# Editing a nanobody against angio-associated migratory cell protein

The target is angio-associated migratory cell protein from Mesangiospermae.

Target sequence: MNVMFQIYGAGLSPWAATGGMDQKLIVWDLQHSLPRCTCEHKEGVACLSWLGSSKYVATGCVDGKVRVWDSLSGDCVRIYSGHSDAIQSLAVSANGDFLVSVSIDGTARVFEIAEFQ

Starting nanobody, numbered sequentially rather than by an antibody scheme: DVQLVESGGGLVQPGGSLRLSCAASGRISSSFSFGWFRQAPGKAREFVVAIQPGGMKIDAVSLEGRFTISRDNAKNTVYLQINSLRPEDTAVYYCASAEGELTVEGIFGKNYSYWGQGTLVTVSS

Co-folded model of the target and the binder:
């Protein structure tokens, strides 16, 4: 499982989120080169995505769950079940209202995420 | 050059089940994707489910797995199975199709070039 990396708020609030085989989502303050918070998972993090310009990060895990994390507190604020195999990828719609997950189980699922604005 | 005709709508009781059909004709092939949408009175059209050319099914989590798409390429027909019907499922249901795979940006309407005229589902006690 590869470490995933995504930069949030390019130029204004240079934070990044990383995750992978160490079962951790780590949010970084790139201006100070310090971790801001660490979010522990039970399984490897296969993919991640910031939810638009918000403080929330979604992780797709090998257990088939999609989790949403508050990057300021490090808290898991939502868990979506329904996939029967590992999450392969996540994508956010251009308007920020929807998240799409793709799984090894051969399905994709669409999540309404407008509340995480 | 593709025509889509929905059928199977009607009045059903809460908790019931219904299967809608979408017969496709014209220049259709196995490389087409299909989607189901619905529009309740006074609301915007919303995505329900879709199926990619390779068979990947795409559903909306908010609908709690109650809606299942399937396709029969031999009959050029796509189905929508609706289980555990609720009054809020009352809407006109539309079948839509696009050539090729749906993208994240286009899955909610933009990719689809062909639309049926819709079939009404009414759920009431």

All structures and binding outcomes here are computed predictions, not experimental measurements.

## Trial 1

With leucine in place of the binder's Ile58, in CDR2, predicted affinity decreases sharply. Isoleucine rests against the target's Ala108, whereas the leucine variant has no reliable docked position. The two are isomers, so shape, perhaps isoleucine's strand-favoring β-branch, seems to matter. The starting design remains the current lead.

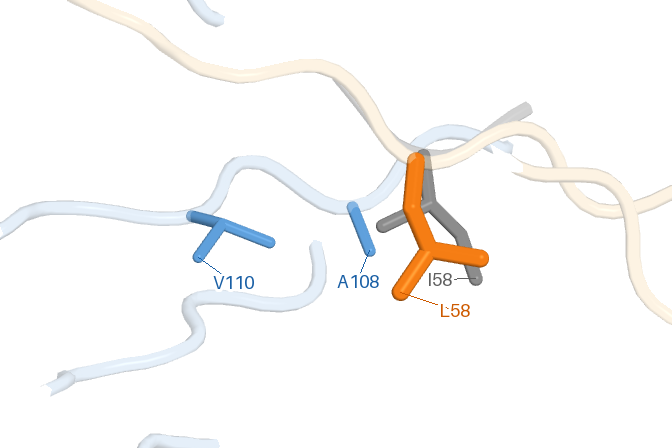
Leucine in place of Ile58 near target Ala108 and Val110, with the old side chain gray, the new one orange and the target blue. Only one of the repeated predictions is pictured each time, with dashes for its possible hydrogen bonds; only those that persist from model to model count as bonds in the text.

## Trial 2

Threonine in place of Asp59 in CDR2, together with aspartate in place of Glu105 in CDR3, increases predicted affinity. Position 59 loses its salt bridge to target Arg109 but keeps its backbone hydrogen bonds to target Ala108 and Val110. Asp105, like glutamate, touches the target's Ser93 and Ala94 and hydrogen-bonds to the latter's backbone. The binder's Ile107 also gains contact with target Val100. Neither edit can be credited alone, and both enter the current lead.

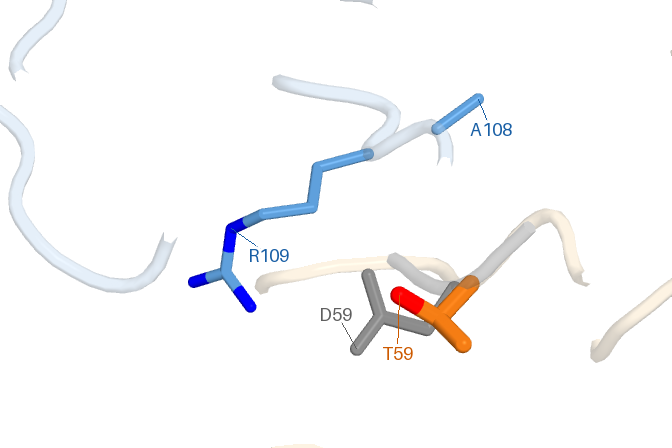
Threonine in place of Asp59, beside target Ala108 and Arg109.

## Trial 3

Predicted affinity decreases with valine in place of the binder's Ile107, in CDR3. Isoleucine reaches the target's Val100, but valine, one carbon smaller, makes no lasting contact. In this setting it appears too short, and the edit is dropped.

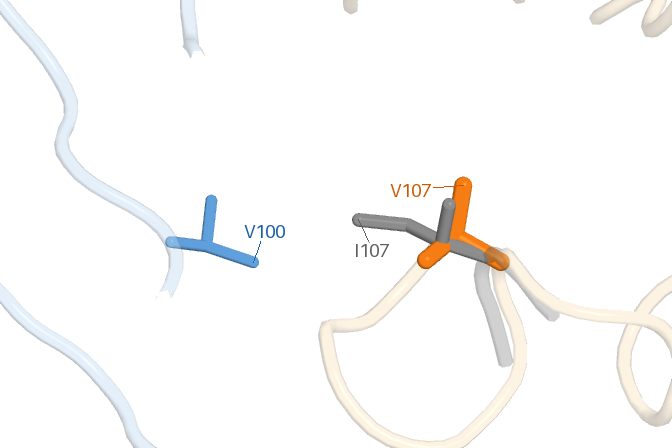
Valine in place of Ile107, near target Val100.

## Trial 4

Tyrosine in place of the binder's Ile107 also decreases predicted affinity. The ring still meets target Val100, and the binder's Met56 gains contact with target Ala108. These contacts do not explain the decline, though a bulky, polar-tipped ring may fit poorly here. Isoleucine stays.

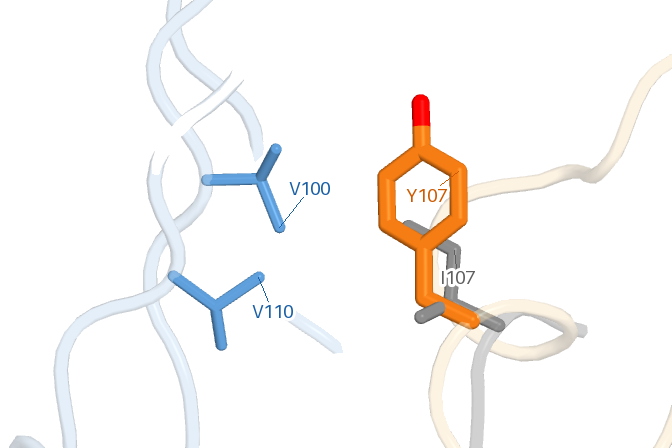
Tyrosine in place of Ile107, near target Val100 and Val110.

## Trial 5

The binder receives aspartate in place of Thr59 and glycine in place of Asp105, and predicted affinity decreases steeply. The backbone bonds from position 59 and the bond from Asp105 to target Ala94 give way to an uncertain binding arrangement. Since the starting design docks with Asp59, suspicion falls on the flexible glycine, although it is not tested alone. Both edits are discarded.

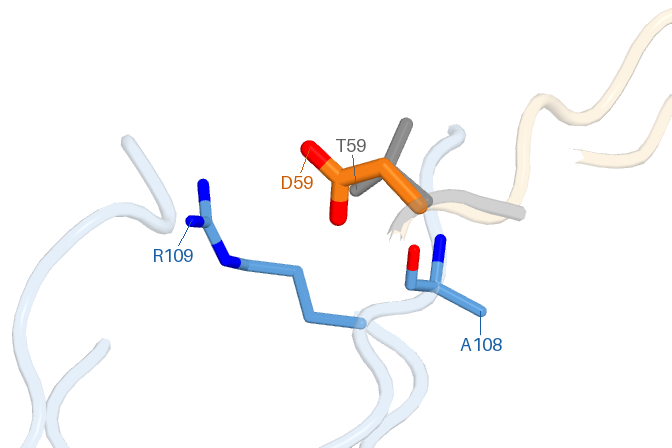
Aspartate in place of Thr59, beside target Ala108 and Arg109.

## Trial 6

With tryptophan in place of the binder's Phe108, in CDR3, predicted affinity decreases. Both rings lie against the target's Phe98 and Val110, but the binder's Ile107 now loses target Val100. The larger ring may displace its neighbor, and the current lead is unchanged.

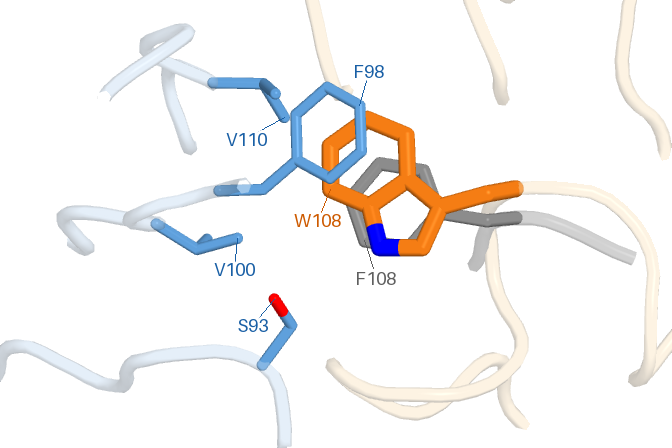
Tryptophan in place of Phe108, among target Ser93, Phe98, Val100 and Val110.

## Trial 7

Isoleucine in place of the binder's Phe108 increases predicted affinity. It keeps the contact with target Phe98 and gives up target Val110, which the binder's framework residue Phe47 now touches. A smaller hydrophobic side chain plausibly lets the surrounding residues settle closer. This design becomes the current lead.

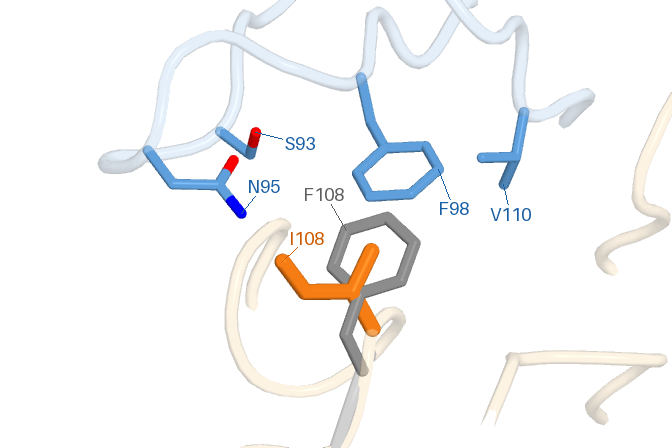
Isoleucine in place of Phe108, among target Ser93, Asn95, Phe98 and Val110.

## Trial 8

Predicted affinity is essentially unchanged with serine in place of the binder's Thr59. The backbone hydrogen bonds to target Ala108 and Val110 persist, suggesting that threonine's methyl group contributes little. The current lead keeps threonine.

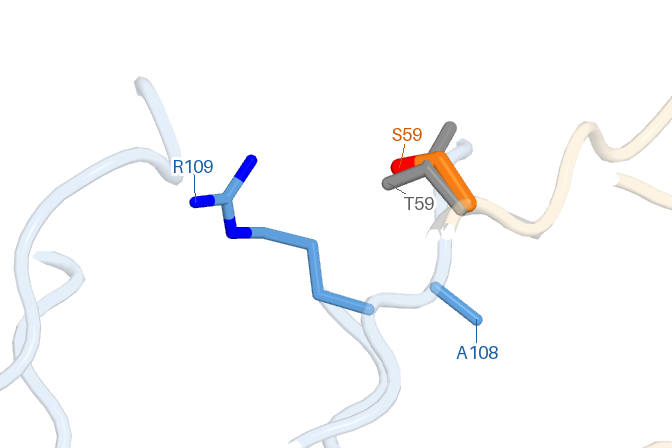
Serine in place of Thr59, beside target Ala108 and Arg109.

## Trial 9

Valine in place of the binder's Ile107, now next to Ile108, increases predicted affinity. Where isoleucine touches only target Val100, valine nestles against the target's hydrophobic Phe98, Val100 and Val110. The same edit is unfavorable in trial 3, and the only sequence difference is at binder position 108. Removing that ring probably lets valine seat itself. Val107 joins the current lead.

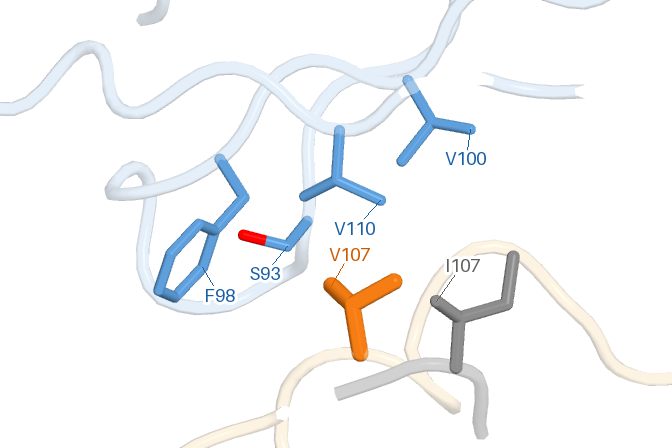
Valine in place of Ile107, among target Ser93, Phe98, Val100 and Val110.

## Trial 10

Leucine in place of the binder's Ile108 leaves predicted affinity about level. In the current lead, isoleucine touches target Asn95 and Phe98. Leucine adds target Ser93, but the binder's Val107 loses target Val100. Gain and loss may cancel, and isoleucine is retained.

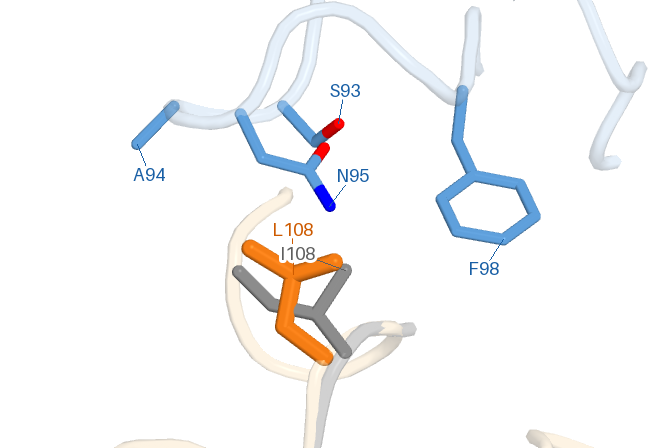
Leucine in place of Ile108, near target Ser93, Ala94, Asn95 and Phe98.

## Trial 11

A large decrease in predicted affinity follows from leucine in place of the binder's Asp105. Aspartate hydrogen-bonds to the backbone of target Ala94, while the leucine variant cannot be placed with confidence. Leucine's side chain, like glycine, offers no hydrogen-bonding group, which suggests that this target loop needs a polar partner. Aspartate stays.

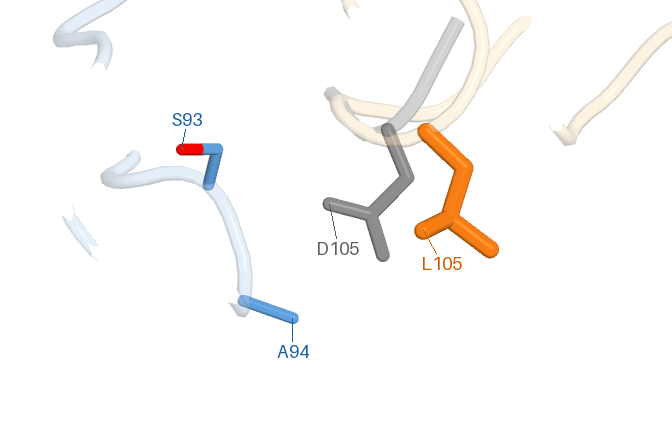
Leucine in place of Asp105, near target Ser93 and Ala94.

## Trial 12

With leucine in place of Lys57 and leucine in place of Thr59, both in CDR2, predicted affinity hardly moves. Position 57 still bonds to the backbone of target Ala108, and position 59 to that of target Ala108 and Val110. Such strand-like pairing uses main-chain atoms, which may explain the tolerance. Neither edit is kept.

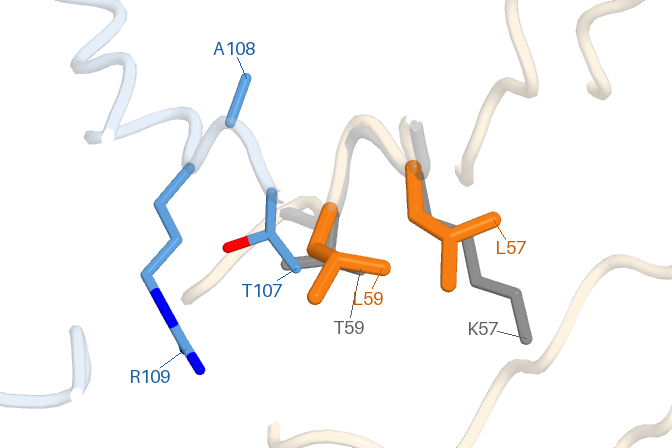
Leucine in place of both Lys57 and Thr59, along target Thr107, Ala108 and Arg109.

## Trial 13

Lysine in place of the binder's Thr59 decreases predicted affinity greatly. Its backbone bonds survive and binder Asp105 gains target Ser93. However, the binder's Met56 leaves target Gly106, its Val107 leaves target Phe98, and its Ser62 loses a hydrogen bond to target Glu112. Because acidic and neutral residues can occupy position 59, repulsion from target Arg109 is a likely cause. Threonine remains.

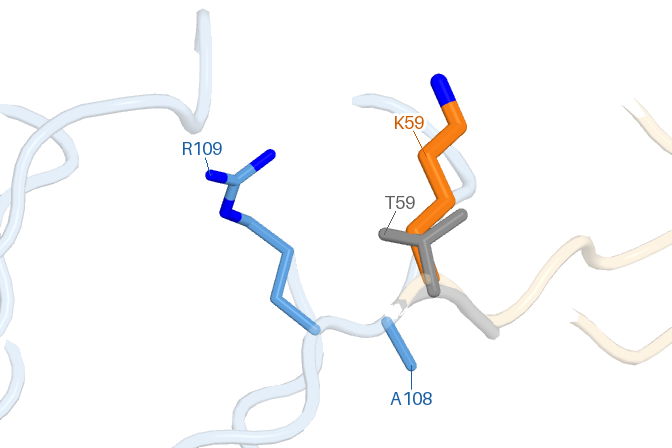
Lysine in place of Thr59, beside target Ala108 and Arg109.

## Trial 14

Arginine in place of the binder's Glu99, in CDR3, makes no appreciable difference to predicted affinity. Neither residue holds a contact with the target, which probably explains why reversing the charge matters so little. The edit is not adopted.

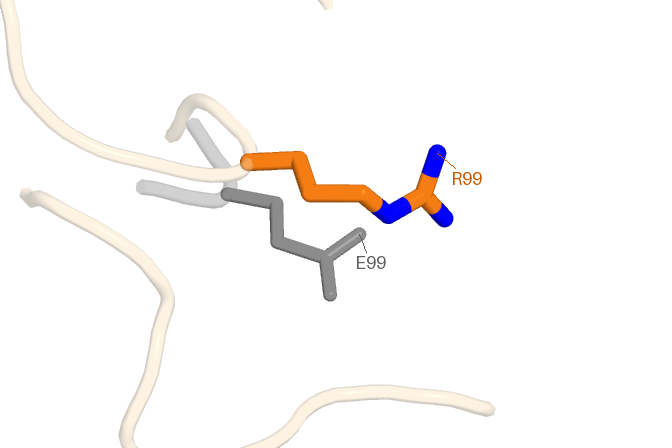
Arginine in place of Glu99, with no target residue close enough to draw.

## Trial 15

Predicted affinity decreases sharply with leucine in place of the binder's Val107. Valine's contacts with target Phe98, Val100 and Val110 disappear, and leucine forms no stable ones. This patch seems to prefer a β-branched shape, so the current lead keeps valine.

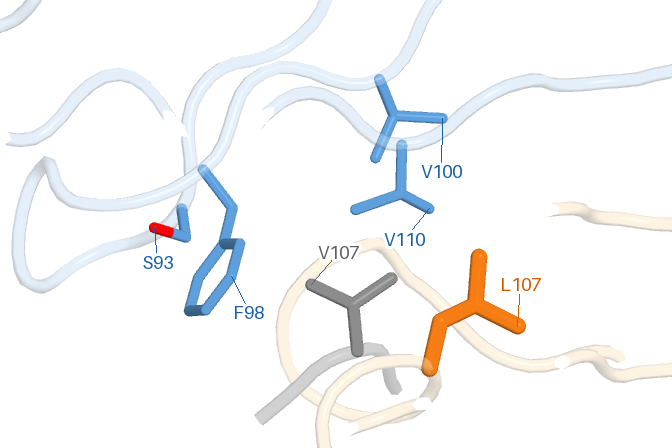
Leucine in place of Val107, near target Ser93, Phe98, Val100 and Val110.

## Trial 16

Aspartate in place of Ser29 in CDR1, combined with valine in place of Ile58, decreases predicted affinity. Position 29 has no steady contact either way, and Val58 still touches target Ala108. In CDR3, Asp105 gains target Ser93, but Val104 loses target Val92, and Val107 loses target Phe98 and Val100. The smaller residue at 58 may shift the binder, though the edits are not separated. Both are dropped.

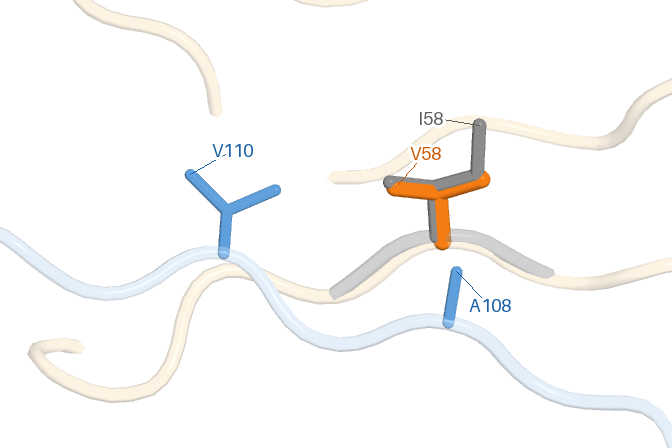
Valine in place of Ile58, near target Ala108 and Val110.

## Trial 17

With leucine in place of the binder's Lys57 and valine in place of its Ile58, predicted affinity decreases. Both positions keep their interactions with target Ala108, and binder Asp105 again gains target Ser93. The binder's Met56, Ser62 and Val107 lose target Gly106, Glu112 and Phe98, respectively. Leu57 is tolerated in trial 12 and Val58 recurs from trial 16, so valine is the likelier cause, without being isolated. The current lead stands.

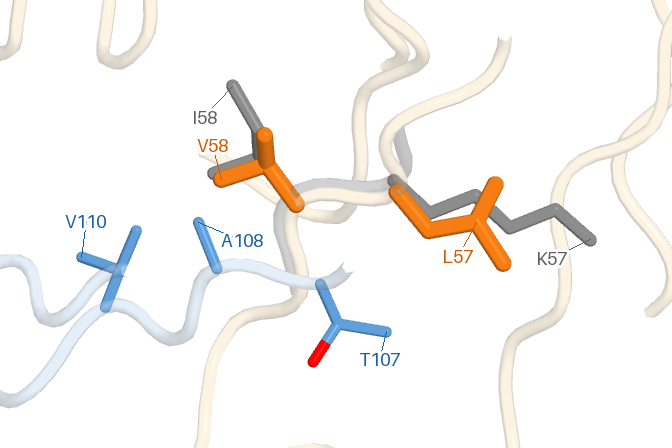
Leucine in place of Lys57 and valine in place of Ile58, along target Thr107, Ala108 and Val110.

## The final design

The best design comes from trial 9 and carries Thr59, Asp105, Val107 and Ile108. Its predicted affinity is far higher than that of the starting design, and its modelled interface is moderately confident.

Final sequence: DVQLVESGGGLVQPGGSLRLSCAASGRISSSFSFGWFRQAPGKAREFVVAIQPGGMKITAVSLEGRFTISRDNAKNTVYLQINSLRPEDTAVYYCASAEGELTVDGVIGKNYSYWGQGTLVTVSS

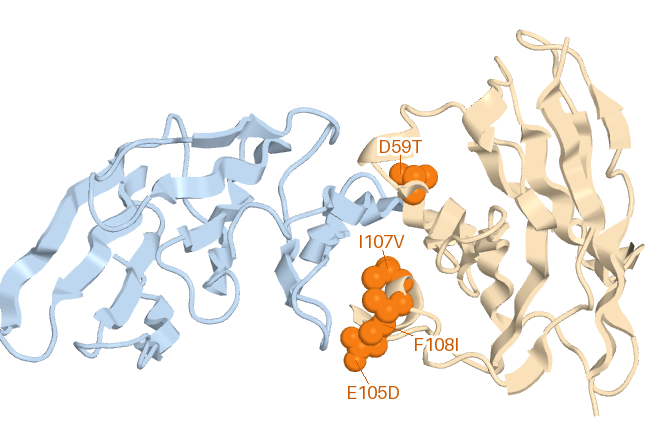
The final complex, with the target pale blue, the binder pale orange and the side chains that differ from the start as orange spheres.

## What the predictions favor

Along the target's strand, the predictions favor backbone pairing of binder residues 57, 59 and 61 with target Ala108 and Val110, flanked by the binder's Met56 and Ser62. Position 58 does best with isoleucine: leucine is strongly disfavored and valine is suspect. Position 59 accepts threonine, serine or, alongside Leu57, leucine. It needs no salt bridge, but lysine should be avoided near target Arg109.

On the target's hydrophobic patch of Phe98, Val100 and Val110, the predictions favor compact aliphatic side chains chosen together: valine at binder position 107, with isoleucine or leucine at 108, and with the binder's Val104 and Phe47 contributing nearby. Aromatic rings at 107 or 108, and leucine at 107, fare less well. At binder position 105, the predictions favor an acidic residue that hydrogen-bonds to the backbone of target Ala94, rather than leucine or, probably, glycine.